The target is the antitoxin component of a toxin-antitoxin system (TIGR02293 family) from the Rhizobium/Agrobacterium group, or possibly one domain of it.

Target sequence: MRASADIPIRKRLEIASRGQLQAYDGANVSELTKLGFSMEELYRFVAPRRTLARRIANRETLTVSENDGALRVVRVMELAKRVFGDQDRAHRWLRKPNRGMDGVVPLDLLESETGAVLVEQALHQIDHGIYV

The site comprises a helical patch of hydrophobic residues and arginines, a loop carrying lysine, arginine and glycine, and a hydrophobic C-terminal tail. An 85-residue minibinder covers it with two helices and its N-terminal loop and strand.

Starting binder: SNAKFAYVAKIENGKLKGTLYVREEVPEDLVQIRLNTFKGYAEEFAEIEGVKDITLEIKKGEIDEEIVEEAKAFMKEYIDKWLEQ

The predicted pose of the binder on its target:
């Protein structure tokens, strides 16, 4: 079996979310920081500070809920990067209040799957200029 | 492409004129929801451009490729300028 680090982070998180035995270890958090998220933001979306620190230090697997949170962040960020053409623009959009979303900061919606779907809908609308 | 809604806005003579294009079959409550979203985008665009006169209208009917291209152009211009704020 290949080492889990050879599989793209999104794929590894999807495997873990389905309850498969080899969930990603805490090193996946470093991959999320490479996507431009601060540790404080990861404590918000993935797991509390003490828990996440232990997972990283001991190379523990994430729980299903923690993996779902991480996957949500990755999924939205990958879409935003495609829509805006670069990572910095994606992060700027995520952090600014949006009048098309009643003044909501899109990043704040990523704490739930329902909120992430709304963000994805907004991103698709921006990308295409239309609703289907 | 089966677009059900399109947002188009332009600034002419110091006025923002916006049109929410909507397919005929869309229920009225959904039209109102999308109008509220469009109003938010249009108001923010007007602020960025220093325009206070905003007129929004709704047009029901087919959404052809020309309307789609206008909608893409509006969203791109709005987003590019919004991100520079």

Below, Phe84 and all residues numbered above 85 belong to the target, and the rest to the binder. All structures and outcomes are computational predictions, unconfirmed by experiment. Each mutant is built on and compared with the best design so far, called the reference.

## Mutant 1: Tyr41Phe + Glu47Lys

In binder helix 1, Tyr41 rests on target Gly100 and Glu47 forms a salt bridge with Arg99. The mutant scores far below the reference. Phe41 still meets Gly100, but Lys47 leaves Arg99, which pairs with Glu44 instead. Charge repulsion is a plausible cause, although the missing hydroxyl may also matter.

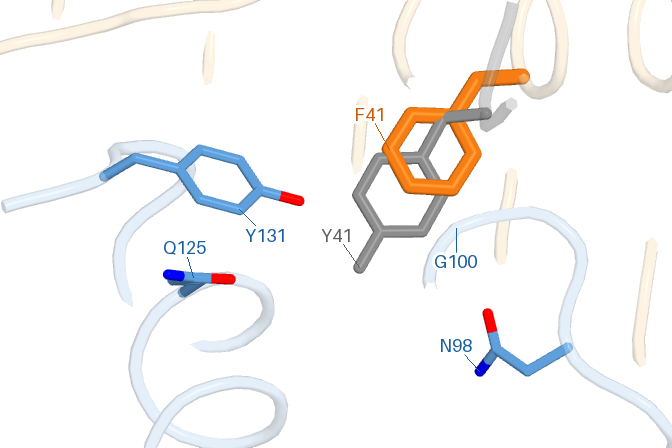
Tyr41Phe beside target Gly100, Gln125 and Tyr131, with the old side chain gray, the new one orange and target residues blue. The close-ups each come from a single predicted structure, whose polar contacts are dashed; the description keeps to bonds found in a majority of the models.

## Mutant 2: Tyr41Leu + Trp82Asp

Tyr41 covers Gly100, while Trp82 in helix 2 lies against target Trp93 and Lys96. This pair ranks far lower, and the binder cannot be placed reliably. Removing both aromatic rings may cost too much packing.

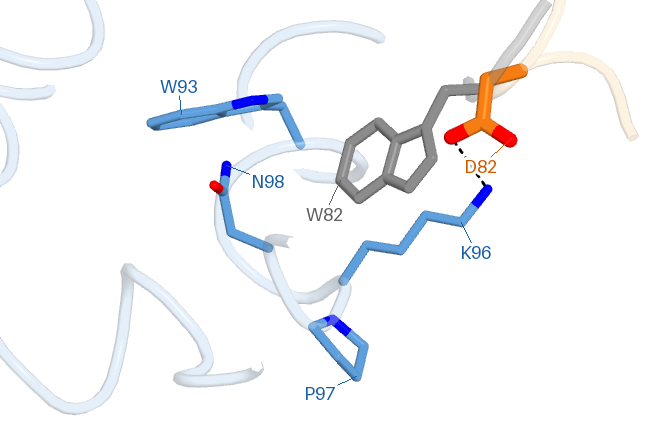
Trp82Asp near target Trp93 and Lys96.

## Mutant 3: Thr37Ile + Glu43His

On helix 1, Thr37 contacts target Gly100 and Glu43 grazes Arg99. The result is a poorer predicted binder. Ile37 keeps the Gly100 contact and His43 leans on Arg99, so the cost may lie in losing a hydroxyl or a negative charge beside this polar loop.

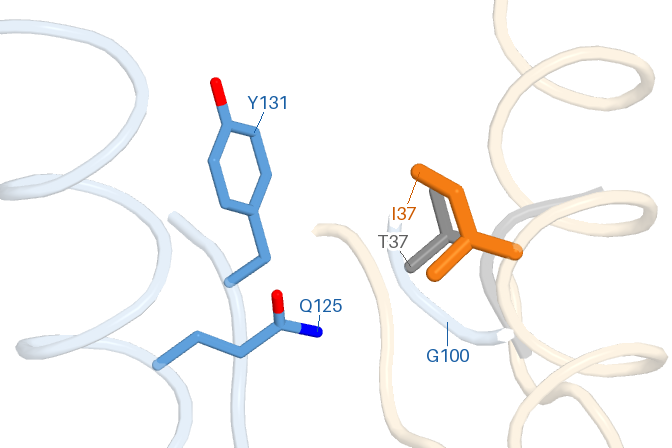
Thr37Ile with target Gly100, Gln125 and Tyr131.

## Mutant 4: Phe5Tyr + Arg34Tyr

Phe5 in strand 1 and Arg34 in helix 1 both touch target Tyr131, Phe5 also through a backbone hydrogen bond. The mutant ranks about level and is not kept. Tyr5 reaches Gln125 but loses that bond, and Tyr34 disengages, so gains and losses may cancel.

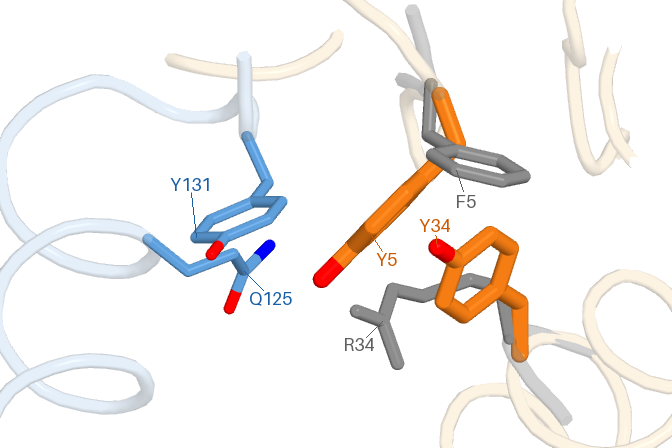
Phe5Tyr + Arg34Tyr with target Gln125 and Tyr131.

## Mutant 5: Tyr41Ile

Tyr41, which lies over target Gly100, is replaced alone. The mutant scores below the reference, although Ile41 retains the contact. A flat ring probably covers the exposed glycine backbone better than a branched side chain does.

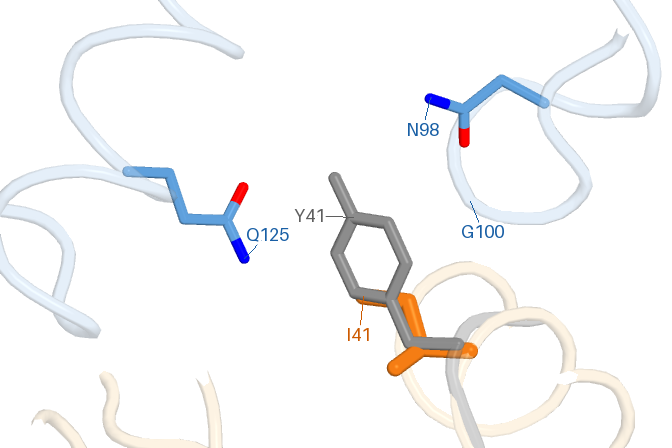
Tyr41Ile near target Asn98, Gly100 and Gln125.

## Mutant 6: Gly40Tyr + Trp82Arg

Gly40 in helix 1 skims target Arg99 and Gly100, and Trp82 contacts Trp93 and Lys96. The mutant ranks far lower, with no dependable binding arrangement. Tyrosine may crowd the loop, or arginine may be repelled by this basic surface.

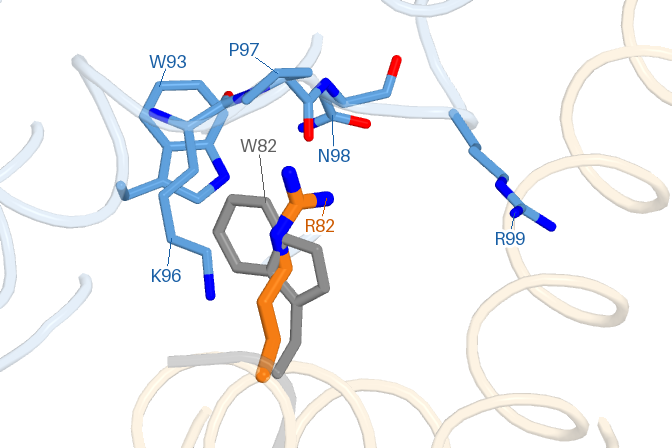
Trp82Arg, superposed on the earlier design's pose, near target Trp93, Lys96 and Arg99.

## Mutant 7: Phe5Ile + Ala71Tyr

Phe5 pairs with target Tyr131, while Ala71 in helix 2 only brushes Gly129 and Ile130. The mutant scores above the reference and replaces it. The backbones of Lys4 and Ile5 now bond to Ile130, and Ile5 contacts Ile130 and Val132. Tyr71 hydrogen-bonds to the Gln125 backbone and covers Gly129. Either the shifted strand pairing or the tyrosine could explain the gain.

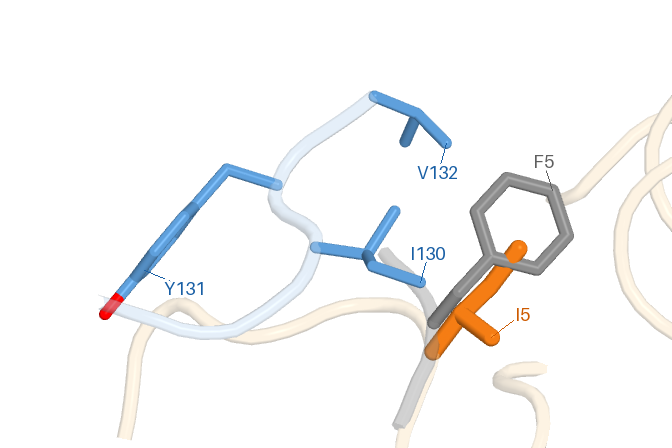
Phe5Ile against target Ile130, Tyr131 and Val132.

## Mutant 8: Ile5Lys + Val68Ile

Ile5 sits against target Ile130 and Val132, whereas Val68 in helix 2 has no stable contact in this reference. The mutant is a far poorer predicted binder. Lys5 turns to Gln125, the pairing with Ile130 disappears and Ile68 adds no contact. The hydrophobic tail probably disfavors a charged partner.

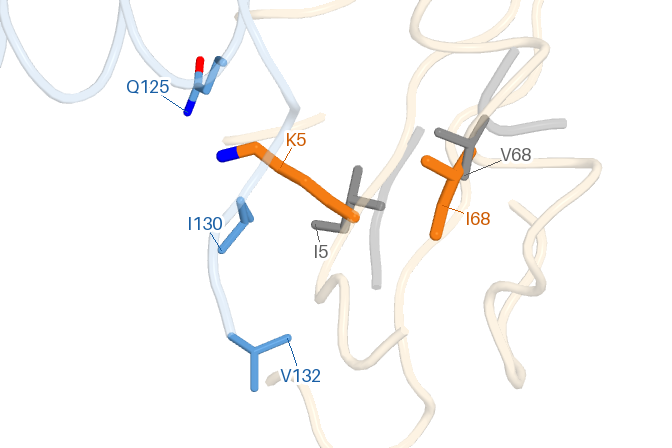
Ile5Lys + Val68Ile with target Gln125, Ile130 and Val132.

## Mutant 9: Glu44Asp + Asp53Asn

Glu44 in helix 1 touches target Arg99, and Asp53 in strand 3 lies outside the interface. The ranking hardly moves, and the reference stands. Asp44 forms a salt bridge with Arg99 and a hydrogen bond to its backbone, yet these contacts bring no evident gain.

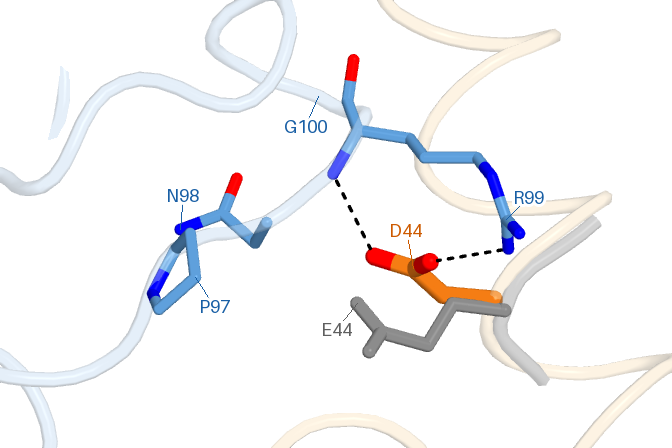
Glu44Asp beside target Asn98, Arg99 and Gly100.

## Mutant 10: Asn2Pro + Ile79Trp

Asn2 in the N-terminal loop touches target Tyr131, and Ile79 in helix 2 fits against Phe84 and Ile126. The pair ranks lower. Trp79 additionally reaches Trp93 and Asn98, but Pro2 nearly loses Tyr131, and helix 1 loses hydrogen bonds to Gly100 and Asp102. The bulky indole may push the binder off that loop.

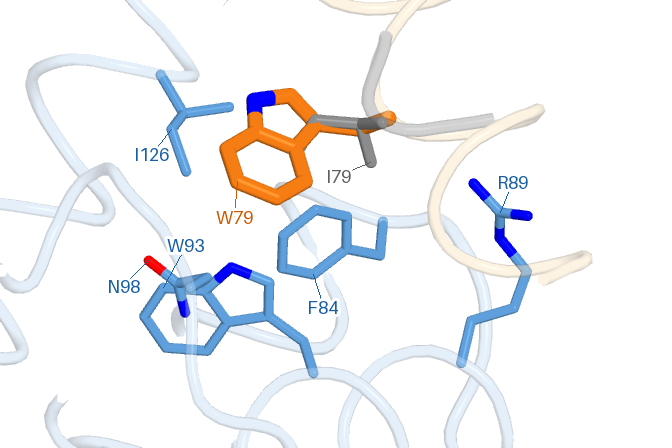
Ile79Trp among target Phe84, Trp93, Asn98 and Ile126.

## Mutant 11: Glu44Asp + Tyr71Ala

Glu44 rests on target Arg99, while Tyr71 bonds to the Gln125 backbone and covers Gly129. This mutant is a better predicted binder and becomes the reference. Asp44 engages the charge and backbone of Arg99, Ala71 still meets Gly129, and Lys4 and Ile5 switch their pairing to Tyr131. Because Asp44 brings no gain in mutant 9, the smaller residue at 71 probably contributes, alone or together with it.

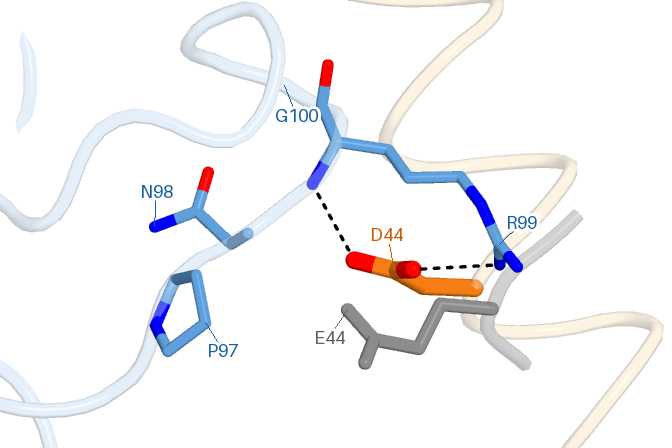
Glu44Asp at the target loop from Pro97 to Gly100.

## Mutant 12: Trp82Gln

Trp82 spans target Trp93, Lys96, Pro97 and Asn98. The substitution ranks higher and is carried forward. Gln82 keeps only the packing and backbone hydrogen bond with Lys96, while Asn36 now bonds to Asp102 and Glu43 forms a salt bridge with Arg99. A smaller, neutral side chain may let helix 1 settle better on the loop.

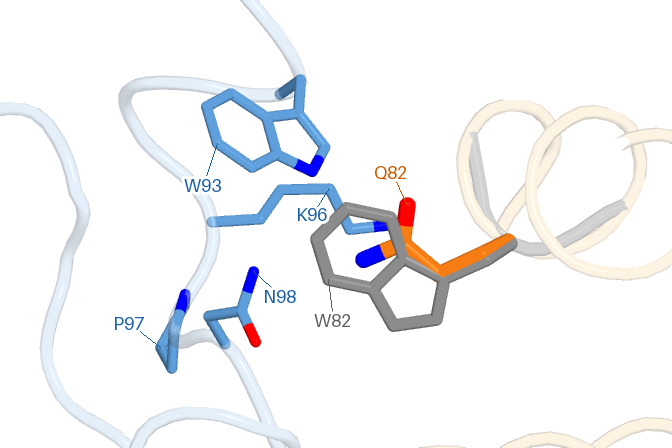
Trp82Gln with target Trp93, Lys96, Pro97 and Asn98.

## Mutant 13: Ile5Val

Ile5 lies against target Tyr131 and bonds to its backbone. The mutant scores on a par with the reference, which is retained. Val5 preserves both interactions, suggesting that either β-branched hydrophobic residue suits this strand.

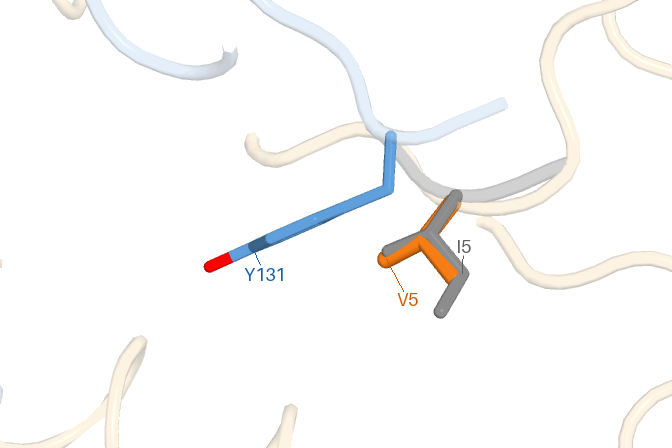
Ile5Val beside target Tyr131.

## Mutant 14: Thr37Tyr + Tyr41Thr

Both binder residues contact target Gly100, and Thr37 hydrogen-bonds to its backbone. Exchanging them gives a far poorer predicted binder whose placement is uncertain. The loop seems to need the small hydroxyl residue and the ring in their original positions.

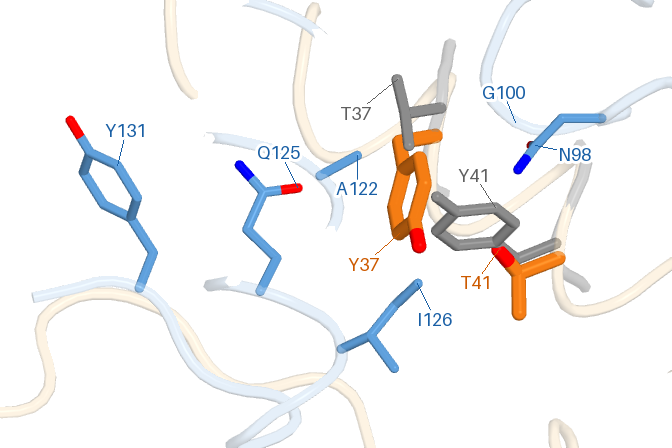
Thr37Tyr + Tyr41Thr near target Gly100, Gln125 and Tyr131.

## Mutant 15: Lys4Gln + Val68Ile

Lys4 pairs with the backbone of target Tyr131 and touches Val132, while Val68 now contacts Ile130. The mutant ranks about equal and is set aside. These contacts all persist, as expected for a backbone interaction and a conservative hydrophobic change.

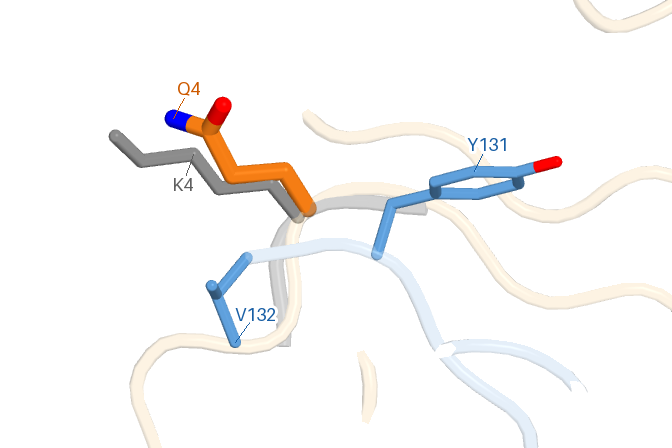
Lys4Gln with target Tyr131 and Val132.

## Mutant 16: Glu84Asp

Binder Glu84, at the end of helix 2, scarcely reaches target Arg92. Predicted binding is essentially unchanged, so the reference stays. Asp84 forms salt bridges with Arg89 and Arg92, which may be too solvent-exposed to add much.

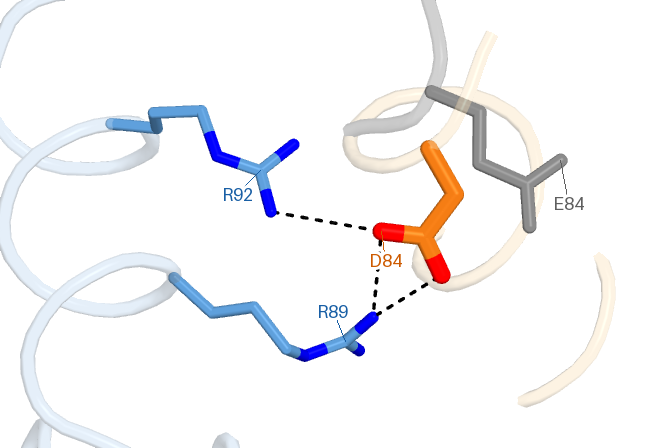
Glu84Asp near target Arg89 and Arg92.

## Mutant 17: Ile79Arg

Ile79 occupies the patch formed by target Phe84 and Ile126. The mutant scores far below the reference and yields no reliable complex. Burying a charge against these hydrophobic residues is the likely penalty.

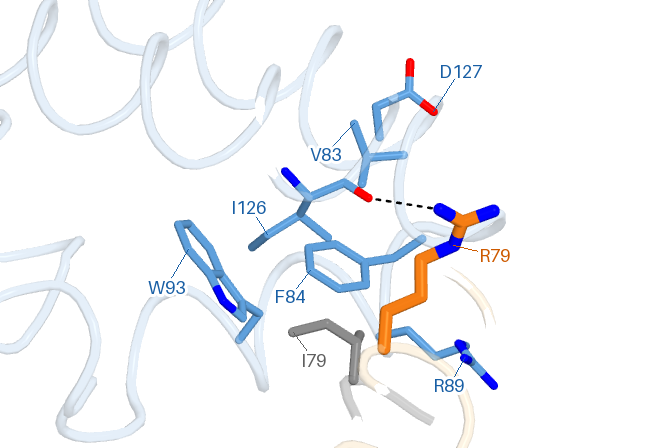
Ile79Arg among target Phe84, Arg89, Trp93 and Ile126.

## Mutant 18: Leu83Ile

Leu83 in helix 2 contacts target Arg89, Arg92 and Trp93, with a backbone hydrogen bond to Arg92. The mutant ranks alongside the reference and is not adopted. Ile83 adds target Phe84 and binder Glu84 pairs with Arg92, perhaps offsetting the lost backbone bonds to Arg92 and Lys96.

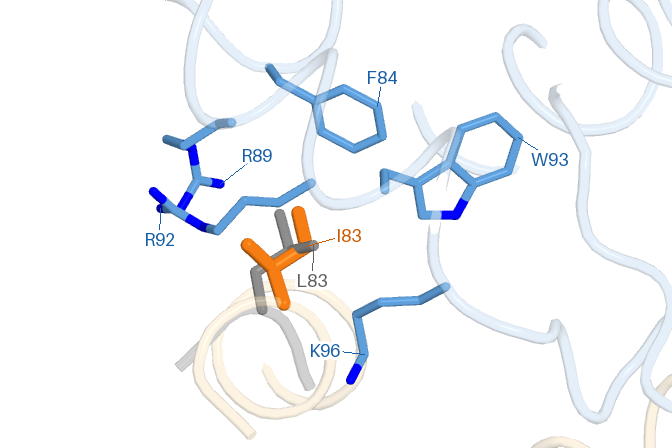
Leu83Ile with target Phe84, Arg89, Arg92 and Trp93.

## Mutant 19: Gln85Asp

The binder's C-terminal Gln85 makes only glancing contact with target Lys96. The mutant scores about the same and is not kept. Asp85 merely brushes Arg92, so this position appears peripheral.

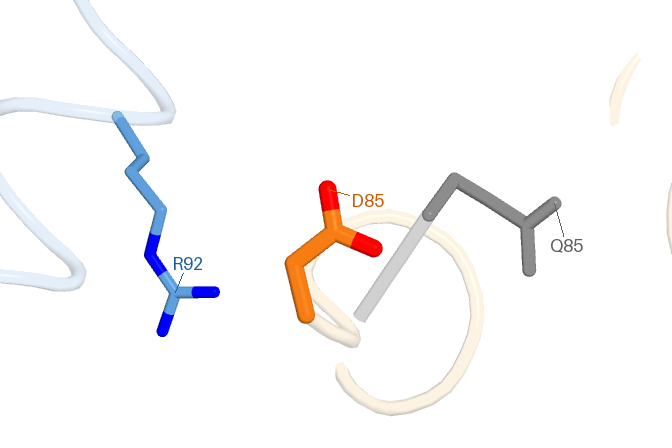
Gln85Asp near target Arg92, with the old binder superposed on the new pose.

## The best design and the target's preferences

Mutant 12 is the best design, ranking far higher than the start with a confidently predicted interface. It carries Phe5Ile + Glu44Asp + Trp82Gln, position 71 having returned to alanine.

Final binder: SNAKIAYVAKIENGKLKGTLYVREEVPEDLVQIRLNTFKGYAEDFAEIEGVKDITLEIKKGEIDEEIVEEAKAFMKEYIDKQLEQ

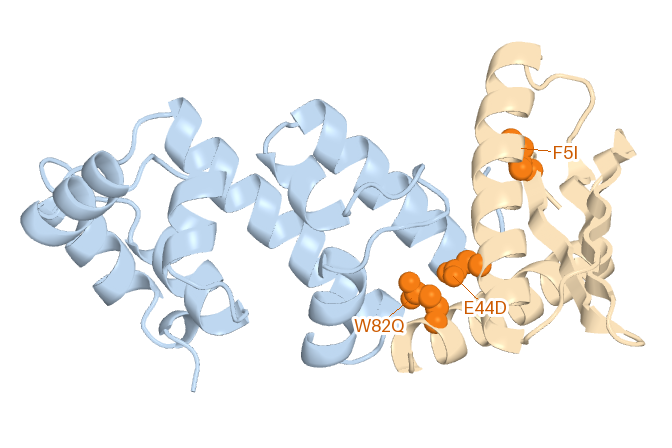
The final complex, with the target pale blue, the binder pale orange and side chains that differ from the start as orange spheres.

At the target's tail, the predictions favor backbone pairing of binder residues 4 and 5 with Tyr131, using isoleucine or valine at 5 and alanine nearby at 71. At the loop, they favor Thr37 and Tyr41 over Gly100, and acidic residues at 43, 44 and 47 around Arg99. On the helical patch, they favor medium-sized aliphatic side chains, namely isoleucine at 79 and leucine or isoleucine at 83, with glutamine preferred to tryptophan at 82.

They argue against arginine at 79 and isoleucine at 41. On the less direct evidence of paired substitutions, they also disfavor lysine at 5 or 47, either charge at 82, and bulky rings at 37, 40 or 79. Additional salt bridges at the binder's C-terminal end bring no clear predicted benefit.